The target was bacterial ferrous iron transport protein A, a small component of the Feo iron uptake system. The site combined its N-terminal and C-terminal strands with neighboring strands, loops and a short helix.

Target sequence: MTLEALAVGTQWRVLGFQKGSADYRKRLLALGVTPGVEFSVSRVAPLGDPIELRLRGAAISVRKGEAQILILEKC

Starting nanobody (VHH): QVQLQESGGGLVQPGSSLRLSCAASGFTFSNSSMHWVRQAPGKGPEWVSSISGYDGTTNYATSVKGRFSISRDNPSKTLYLQMNSLRPEDSAVYYCARLVLSFGGGQWVLEEYRGQGTQVTVSS

Modelled complex:
């Protein structure tokens, strides 16, 4: 099925990254978005960009394109 | 390949207990959050319970809280649902599931990995 967007209040675990942008992967890794980490979605700006994630007690902001390379498990 | 197989269902009377099992293979079970979902005839799927792969935190739908208990055994890659005080409204096919989200074809896609299910029928 389609259409489960990264909605505010949902929690996810990072399984890995899709093939594609090495730059996006590098930025996500630098922000602490690494395989095995859990995050919650705390805010999504209009049009879905940027997306605010909370992990390890901190808020970070990712662009929609960066988030789209994630492979996630719903918690 | 991800494989999940549910078992333990049956025909029981109201007030009875059953324990469902789910055998998992093809992924790192110990790290995965797992879910039980049920579907009664003519109804959409209903989420029942989850157990975190990170810290073991459990959650329950209000309709089953206090009666059902989810657990896991990581060495045997098995998920369980202990169902106590069963009611006729608990009758359904029960599935264990793992839910994976990825982006493709211009949209988010939620893939539901579940087995063929196990039938639970509670009838007098």
């Amino acid at each position: 099925m389609t259409l489960e967007a990264l909605a505010v209040g949902t929690q996810w675990r990072v399984l890995g990254f899709q093939k594609g942008s090495a730059d996006y992967r590098k930025r996500l890794l630098a922000l602490g978005v690494t395989p095995g980490v859990e995050f919650s979605v705390s805010r999504v700006a209009p049009l879905g960009d940027p997306i605010e994630l909370r992990l390890r007690g901190a808020a970070i902001s990712v662009r929609k394109g960066e988030a789209q390379i994630l492979i996630l498990e719903k918690c | 390949q991800v494989q999940l197989q549910e078992s333990g269902g049956g025909l029981v009377q109201p007030g009875s207990s059953l324990r469902l099992s789910c055998a998992a293979s093809g992924f790192t079970f110990s790290n995965s959050s797992m879910h039980w979902v049920r579907q009664a005839p003519g109804k959409g799927p209903e989420w029942v319970s989850s157990i975190s792969g990170y810290d073991g935190t459990t959650n329950y739908a209000t309709s089953v809280k206090g009666r059902f208990s989810i657990s896991r055994d990581n060495p045997s890659k098995t998920l369980y649902l202990q169902m106590n005080s069963l009611r006729p409204e608990d009758s359904a096919v029960y599935y264990c599931a793992r839910l994976v989200l990825s982006f493709g074809g211009g949209q988010w896609v939620l893939e539901e990995y579940r087995g063929q299910g196990t039938q639970v029928t509670v009838s007098s």

All structures and binding outcomes described here came from computation, and none was measured. Numbering is sequential along each chain and follows no antibody scheme.

In the starting model, CDR3 residues L99, L101, W108 and L110 formed backbone-to-backbone hydrogen bonds with target K74, L72, L3 and M1, respectively. Binder L101 also lay against target L6, W12 and L72. Target E73 was hydrogen-bonded to S32 and S33 of CDR1 and formed a salt bridge with R98 of CDR3, while Y54 of CDR2 rested on target E38. Each design was made from, and compared with, the best so far, called the incumbent.

The first design changed S to T at position 33 and R to A at position 98, and scored far below the start. Binder S33 and R98 had both engaged target E73, and the variant could not be placed reliably. Losing the salt bridge was a plausible cause, although the mutations were not separated.

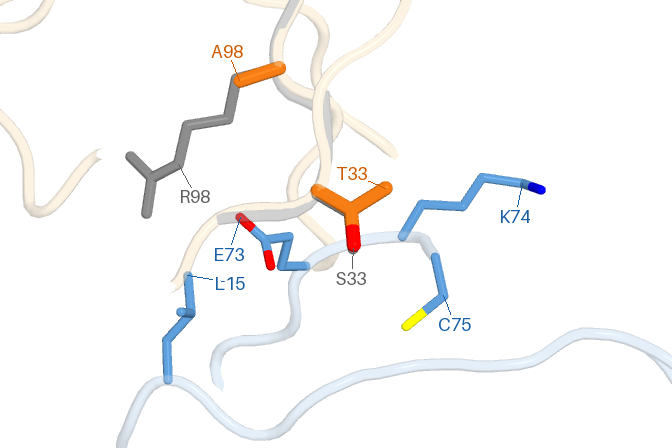
S to T at position 33 and R to A at position 98, overlaid on the earlier pose, with old side chains gray, new ones orange and target L15, E73, K74 and C75 blue. Here and below, any dashes link polar atoms that lie close in one sampled model; the description keeps to bonds found in a majority of the models.

With V to I at position 100 and Q to K at position 107, the modelled interface improved. Binder I100 kept the contact with target L15 and also reached E73, while K107 lay against target T2 as glutamine had. The extra carbon of isoleucine may have filled the space better, but neither mutation could be credited alone. Both passed into the new incumbent.

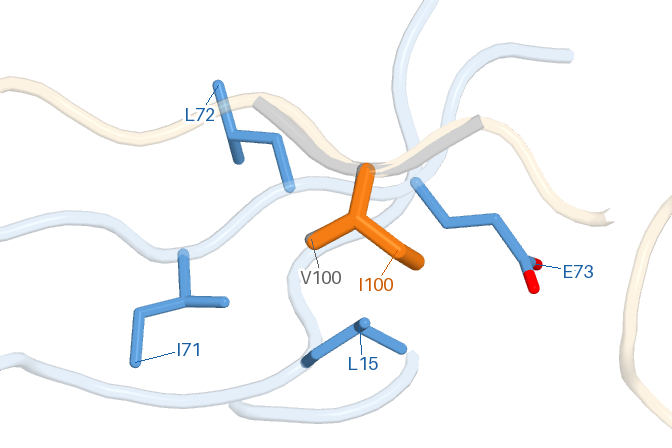
V to I at position 100, with target L15, I71, L72 and E73.

Changing L to I at position 99 and S to D at position 102 was predicted to be severely damaging. Binder L99 had rested against target K74, and S102 had only grazed target Q18 and L70. No dependable pose remained. Either branching next to a hydrogen-bonded backbone or the new charge could have been responsible.

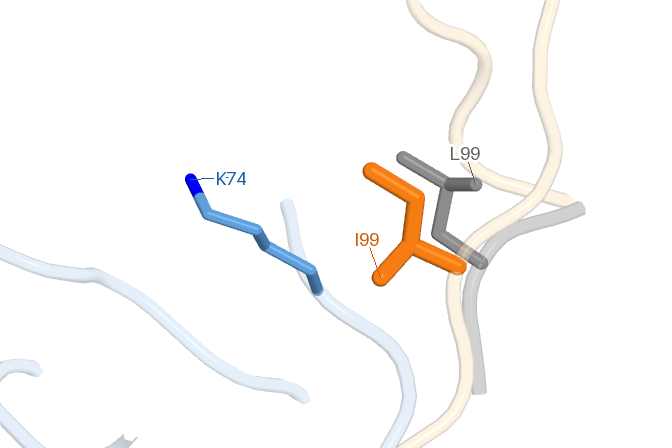
L to I at position 99, beside target K74.

The next design, L to D at position 99 with V to L at position 109, scored far below the incumbent. Its placement was uncertain. Binder V109 had merely brushed target M1 and T2, so suspicion fell more on replacing L99, whose nonpolar side chain had lain along target K74.

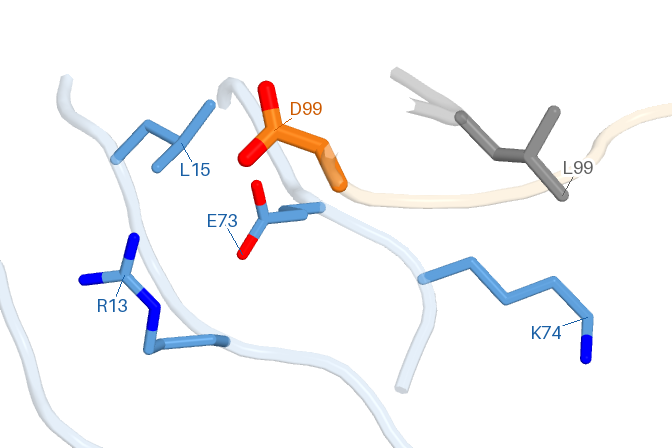
L to D at position 99, overlaid on the earlier pose near target R13, L15, E73 and K74.

After S to F at position 32 and F to H at position 103, the modelled interface deteriorated sharply. Binder S32 had hydrogen-bonded to target E73, which a phenyl ring cannot do. Binder F103 had touched target Q68 and bonded through its backbone to Q18. Without a trustworthy new pose, the loss could not be assigned to either position.

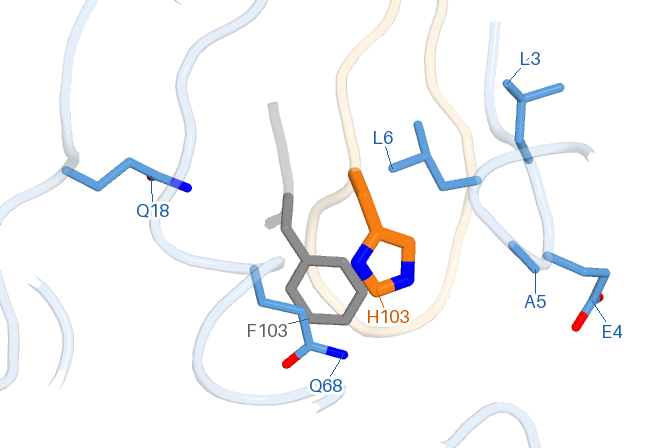
F to H at position 103, overlaid on the earlier pose near target L6, Q18 and Q68.

On its own, W to I at position 108 was predicted to be highly damaging. Binder W108 had spread across target L3, A5, L6, A67 and Q68, and the variant found no convincing fit. Isoleucine is also hydrophobic, so the result suggested that this patch needed the breadth of the indole ring.

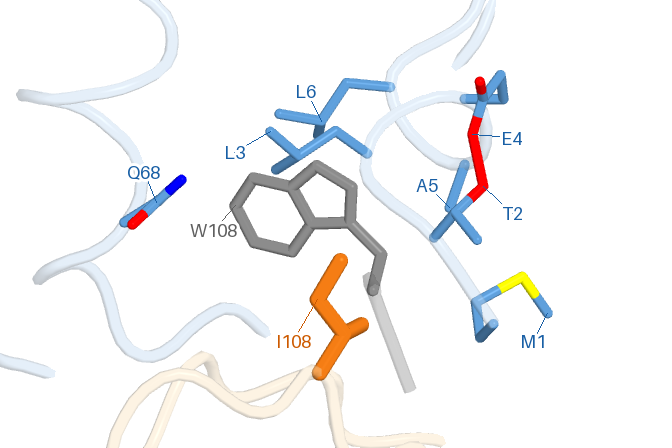
W to I at position 108, with target L3, A5, L6 and Q68.

A design combining I to V at position 100 with W to S at position 108 scored far below the incumbent. No reliable complex emerged. Valine had been compatible with the starting interface, which made the missing ring over target L3, A5 and L6 the likelier explanation.

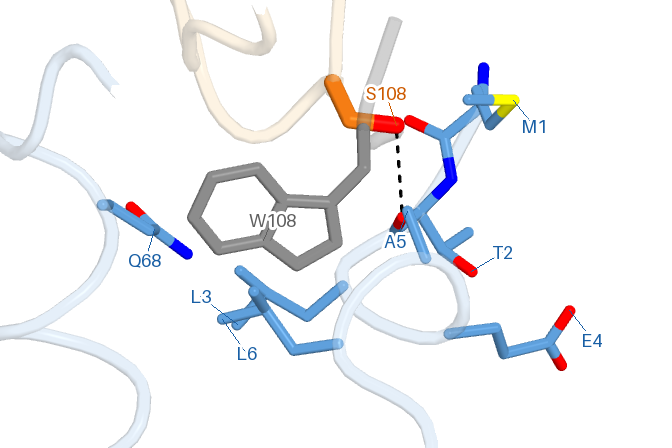
W to S at position 108, facing target M1 through L6 and Q68.

Mutating Y to V at position 54 and F to K at position 103 made the modelled interface deteriorate greatly. These aromatic binder residues had leaned on target E38 and Q68, respectively, and the pose became uncertain without them. Either lost surface might have mattered.

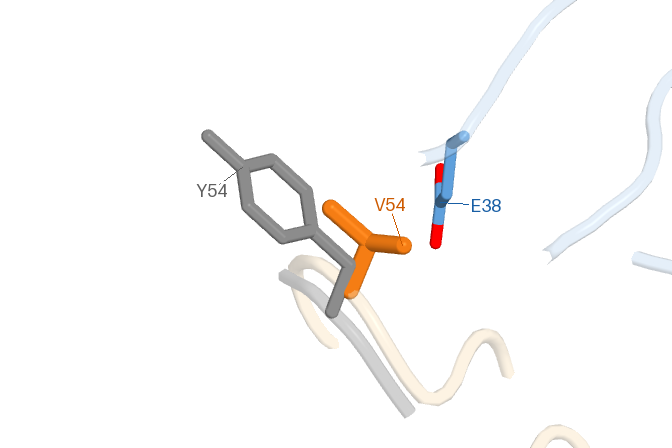
Y to V at position 54, overlaid on the earlier pose beside target E38.

The single mutation S to N at position 52 was predicted to be advantageous. Serine had scarcely reached target E38, whereas asparagine formed a hydrogen bond with it, probably because the longer side chain brought a donor within range. Binder H35 also gained packing against target K74. This design became the incumbent, carrying N52, I100 and K107.

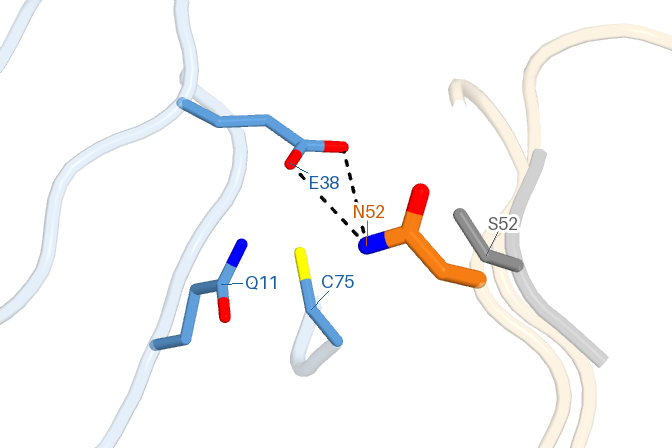
S to N at position 52, with target Q11, E38 and C75.

Pairing L to D at position 99 with S to Y at position 102 gave a design that scored far below the new incumbent. It had no well-defined pose. The leucine beside target K74 was gone again, although a bulky tyrosine near target Q18 and L70 could not yet be excluded as the cause.

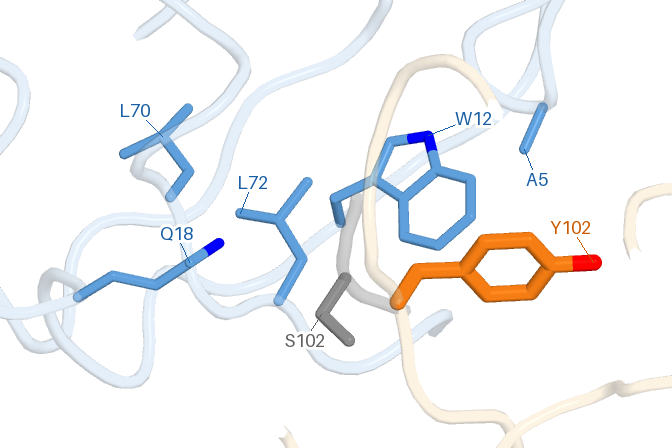
S to Y at position 102, with target W12, Q18, L70 and L72.

Together, S to N at position 33 and G to K at position 104 were predicted to be tolerated, and the incumbent stayed. Binder N33 kept the backbone hydrogen bond to target E73 and added a side-chain bond, but binder S32 lost its own bond to E73. The exchange may have cancelled out. Position 104 made no lasting target contact with either residue.

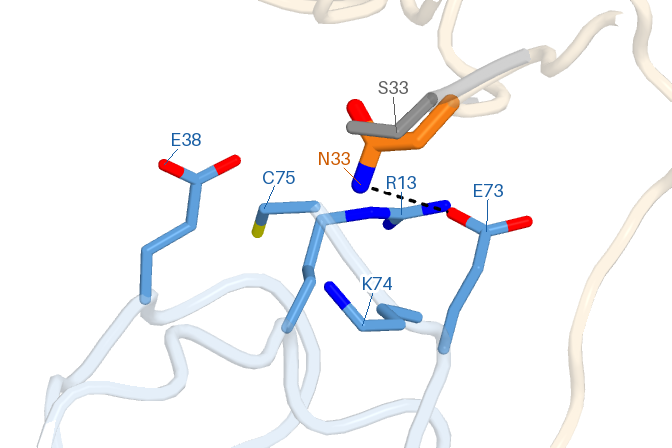
S to N at position 33, with target R13, E38, E73, K74 and C75.

Tested alone, S to Y at position 102 scored level with the incumbent and was not kept. Like serine, tyrosine only skimmed target Q18 and L70, and binder L110 lost its packing against target M1 at no evident cost. This pointed to D99 as the problem in the earlier pairing.

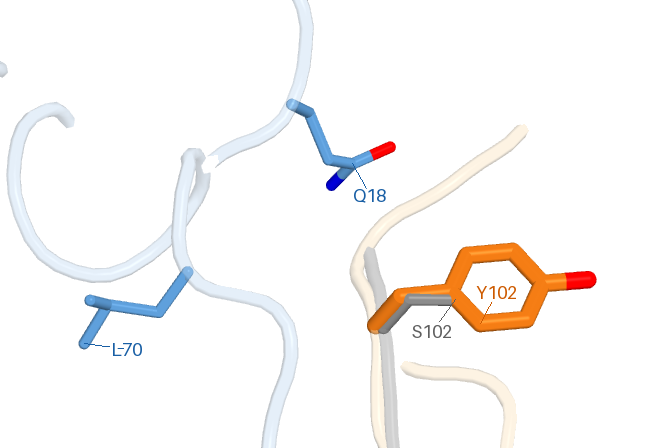
S to Y at position 102, near target Q18 and L70.

By itself, L to D at position 99 was predicted to be severely damaging. The variant had no credible pose, so this mutation was sufficient to explain the earlier losses involving it. An acid near target K74 might have seemed attractive, but much of a lysine side chain is hydrocarbon. Leucine probably covered that stretch and sheltered the backbone hydrogen bond, a role poorly suited to a short, charged residue.

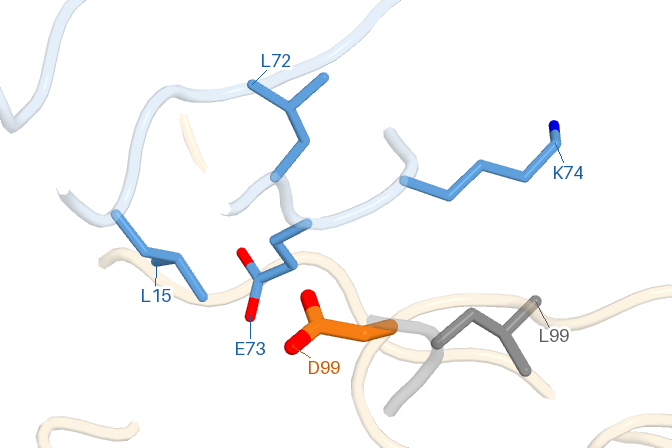
L to D at position 99, overlaid on the earlier pose near target L15, L72, E73 and K74.

With S to R at position 33, the modelled interface deteriorated drastically. Serine had sat against target C75 with its backbone bonded to E73, and the variant could not be positioned with confidence. Since asparagine had fitted here, arginine was probably too large, despite a charge complementary to E73.

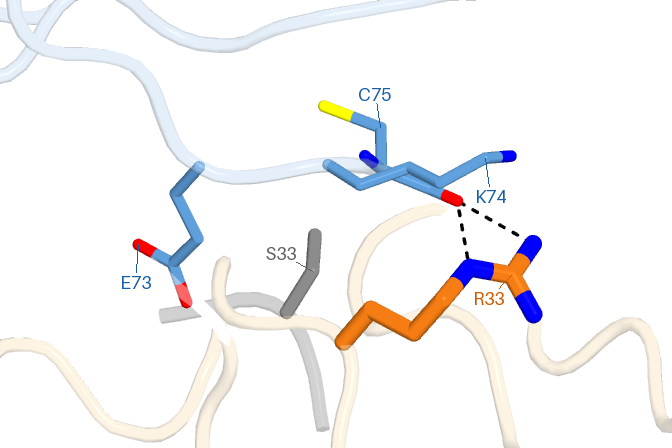
S to R at position 33, beside target E73, K74 and C75.

The design with T to P at position 28 and N to T at position 31 scored about the same as the incumbent, which was retained. Position 28 remained without steady target contact. Binder T31 preserved the hydrogen bond to target R13, understandably for a bond made by the backbone. A close approach between the positive charges of binder R98 and target R13 disappeared without clear benefit.

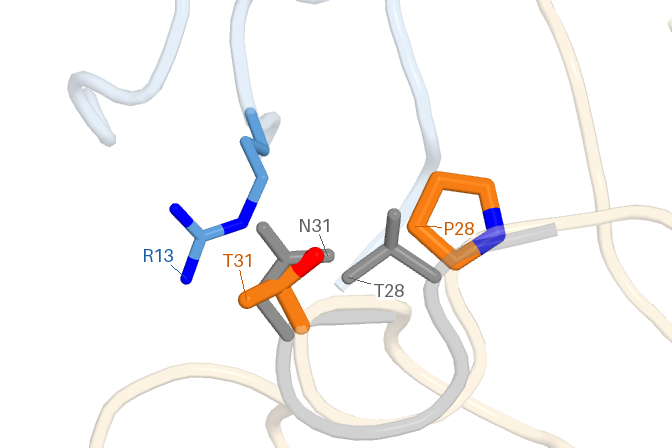
N to T at position 31 and T to P at position 28, with target R13.

Combining S to N at position 33 with L to D at position 99 was predicted to be very damaging. The former contacts with target E73, K74 and C75 gave way to an unresolved pose. The previously tolerated asparagine evidently could not compensate for D99.

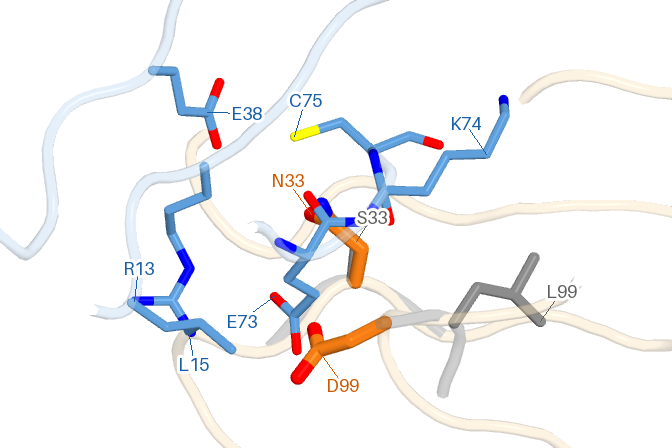
S to N at position 33 and L to D at position 99, overlaid on the earlier pose near target E73, K74 and C75.

When L to Q at position 99 accompanied W to Q at position 108, the design scored far below the incumbent. The binder shifted, and Q99 no longer held target K74. Binder Q108 touched and hydrogen-bonded to target E4, giving up the backbone bond to L3 and the broad tryptophan footprint. Binder L110 also stopped packing against target M1. The new polar contact apparently could not repay these losses.

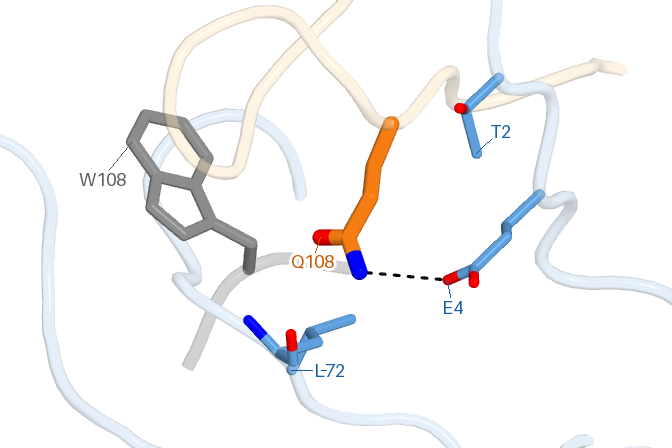
W to Q at position 108, with the old binder overlaid on the new pose near target T2, E4 and L72.

Following Y to F at position 54 and W to S at position 108, the modelled interface deteriorated severely. Binder F54 met target E38 more fully than tyrosine had in the incumbent, and binder F103 gained contact with target L6. However, S108 only brushed target T2 and A5, its backbone bond to L3 was absent, and binder L110 lost packing against target M1. Removal of the tryptophan was again the likely cause.

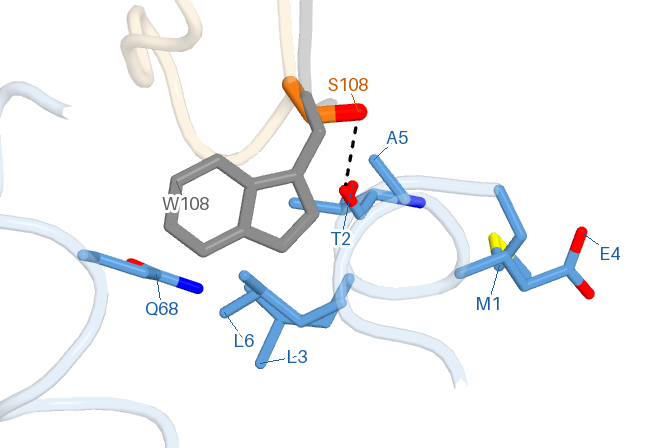
W to S at position 108, with target T2, L3, A5, L6 and Q68.

A design carrying H to I at position 35 and F to S at position 103 scored far below the incumbent. No secure pose was found. Binder H35 had hydrogen-bonded to the backbone of target K74, which an isoleucine side chain cannot do, and serine offered less surface than F103 to target Q68. Their separate effects remained unknown.

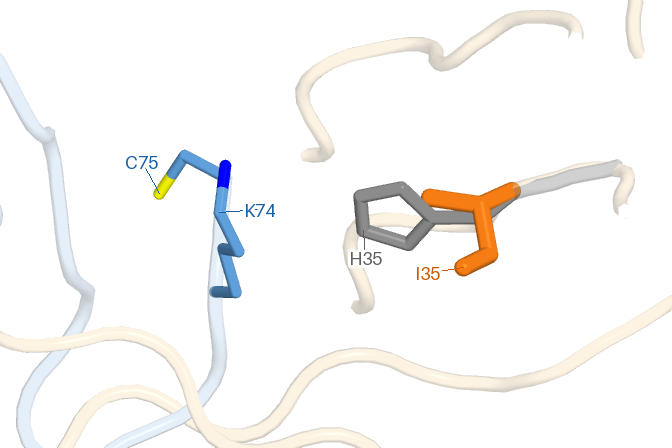
H to I at position 35, overlaid on the earlier pose beside target K74 and C75.

The best design overall carried S to N at position 52, V to I at position 100 and Q to K at position 107. It scored far above the start, and its interface was predicted with confidence.

Final sequence: QVQLQESGGGLVQPGSSLRLSCAASGFTFSNSSMHWVRQAPGKGPEWVSSINGYDGTTNYATSVKGRFSISRDNPSKTLYLQMNSLRPEDSAVYYCARLILSFGGGKWVLEEYRGQGTQVTVSS

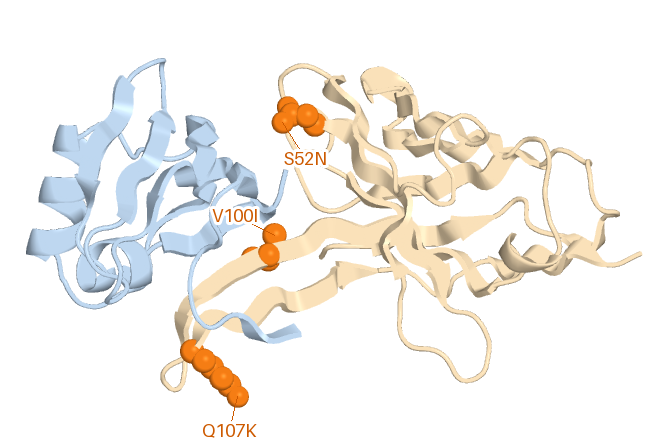
The final complex, with the target pale blue, the binder pale orange and the side chains that differ from the start as orange spheres.

The predictions favored a CDR3 that bonded to the target's terminal strands through the backbones of positions 99, 101, 108 and 110 and covered the adjoining surface with nonpolar side chains. The clearest preferences were for a broad aromatic W108 over target L3, A5, L6, A67 and Q68, and for a hydrophobic L99 along target K74. Binder L101 and L110 both lay against target W12 but were never varied. The gains came from a hydrogen-bond donor at position 52 long enough to reach target E38, and from I100 and K107 as a pair.

Around target E73 and K74, the favored designs kept binder S32, H35 and R98, with a compact polar residue at position 33. Support for S32, H35 and R98, and for aromatic residues at positions 54 and 103, was less direct because they were only mutated in pairs. Binder positions 28, 31, 102 and 104 each accepted a substitution without predicted gain. The predictions argued most strongly against shrinking W108, or placing aspartate at position 99 or arginine at position 33, even with an opposite charge nearby on the target.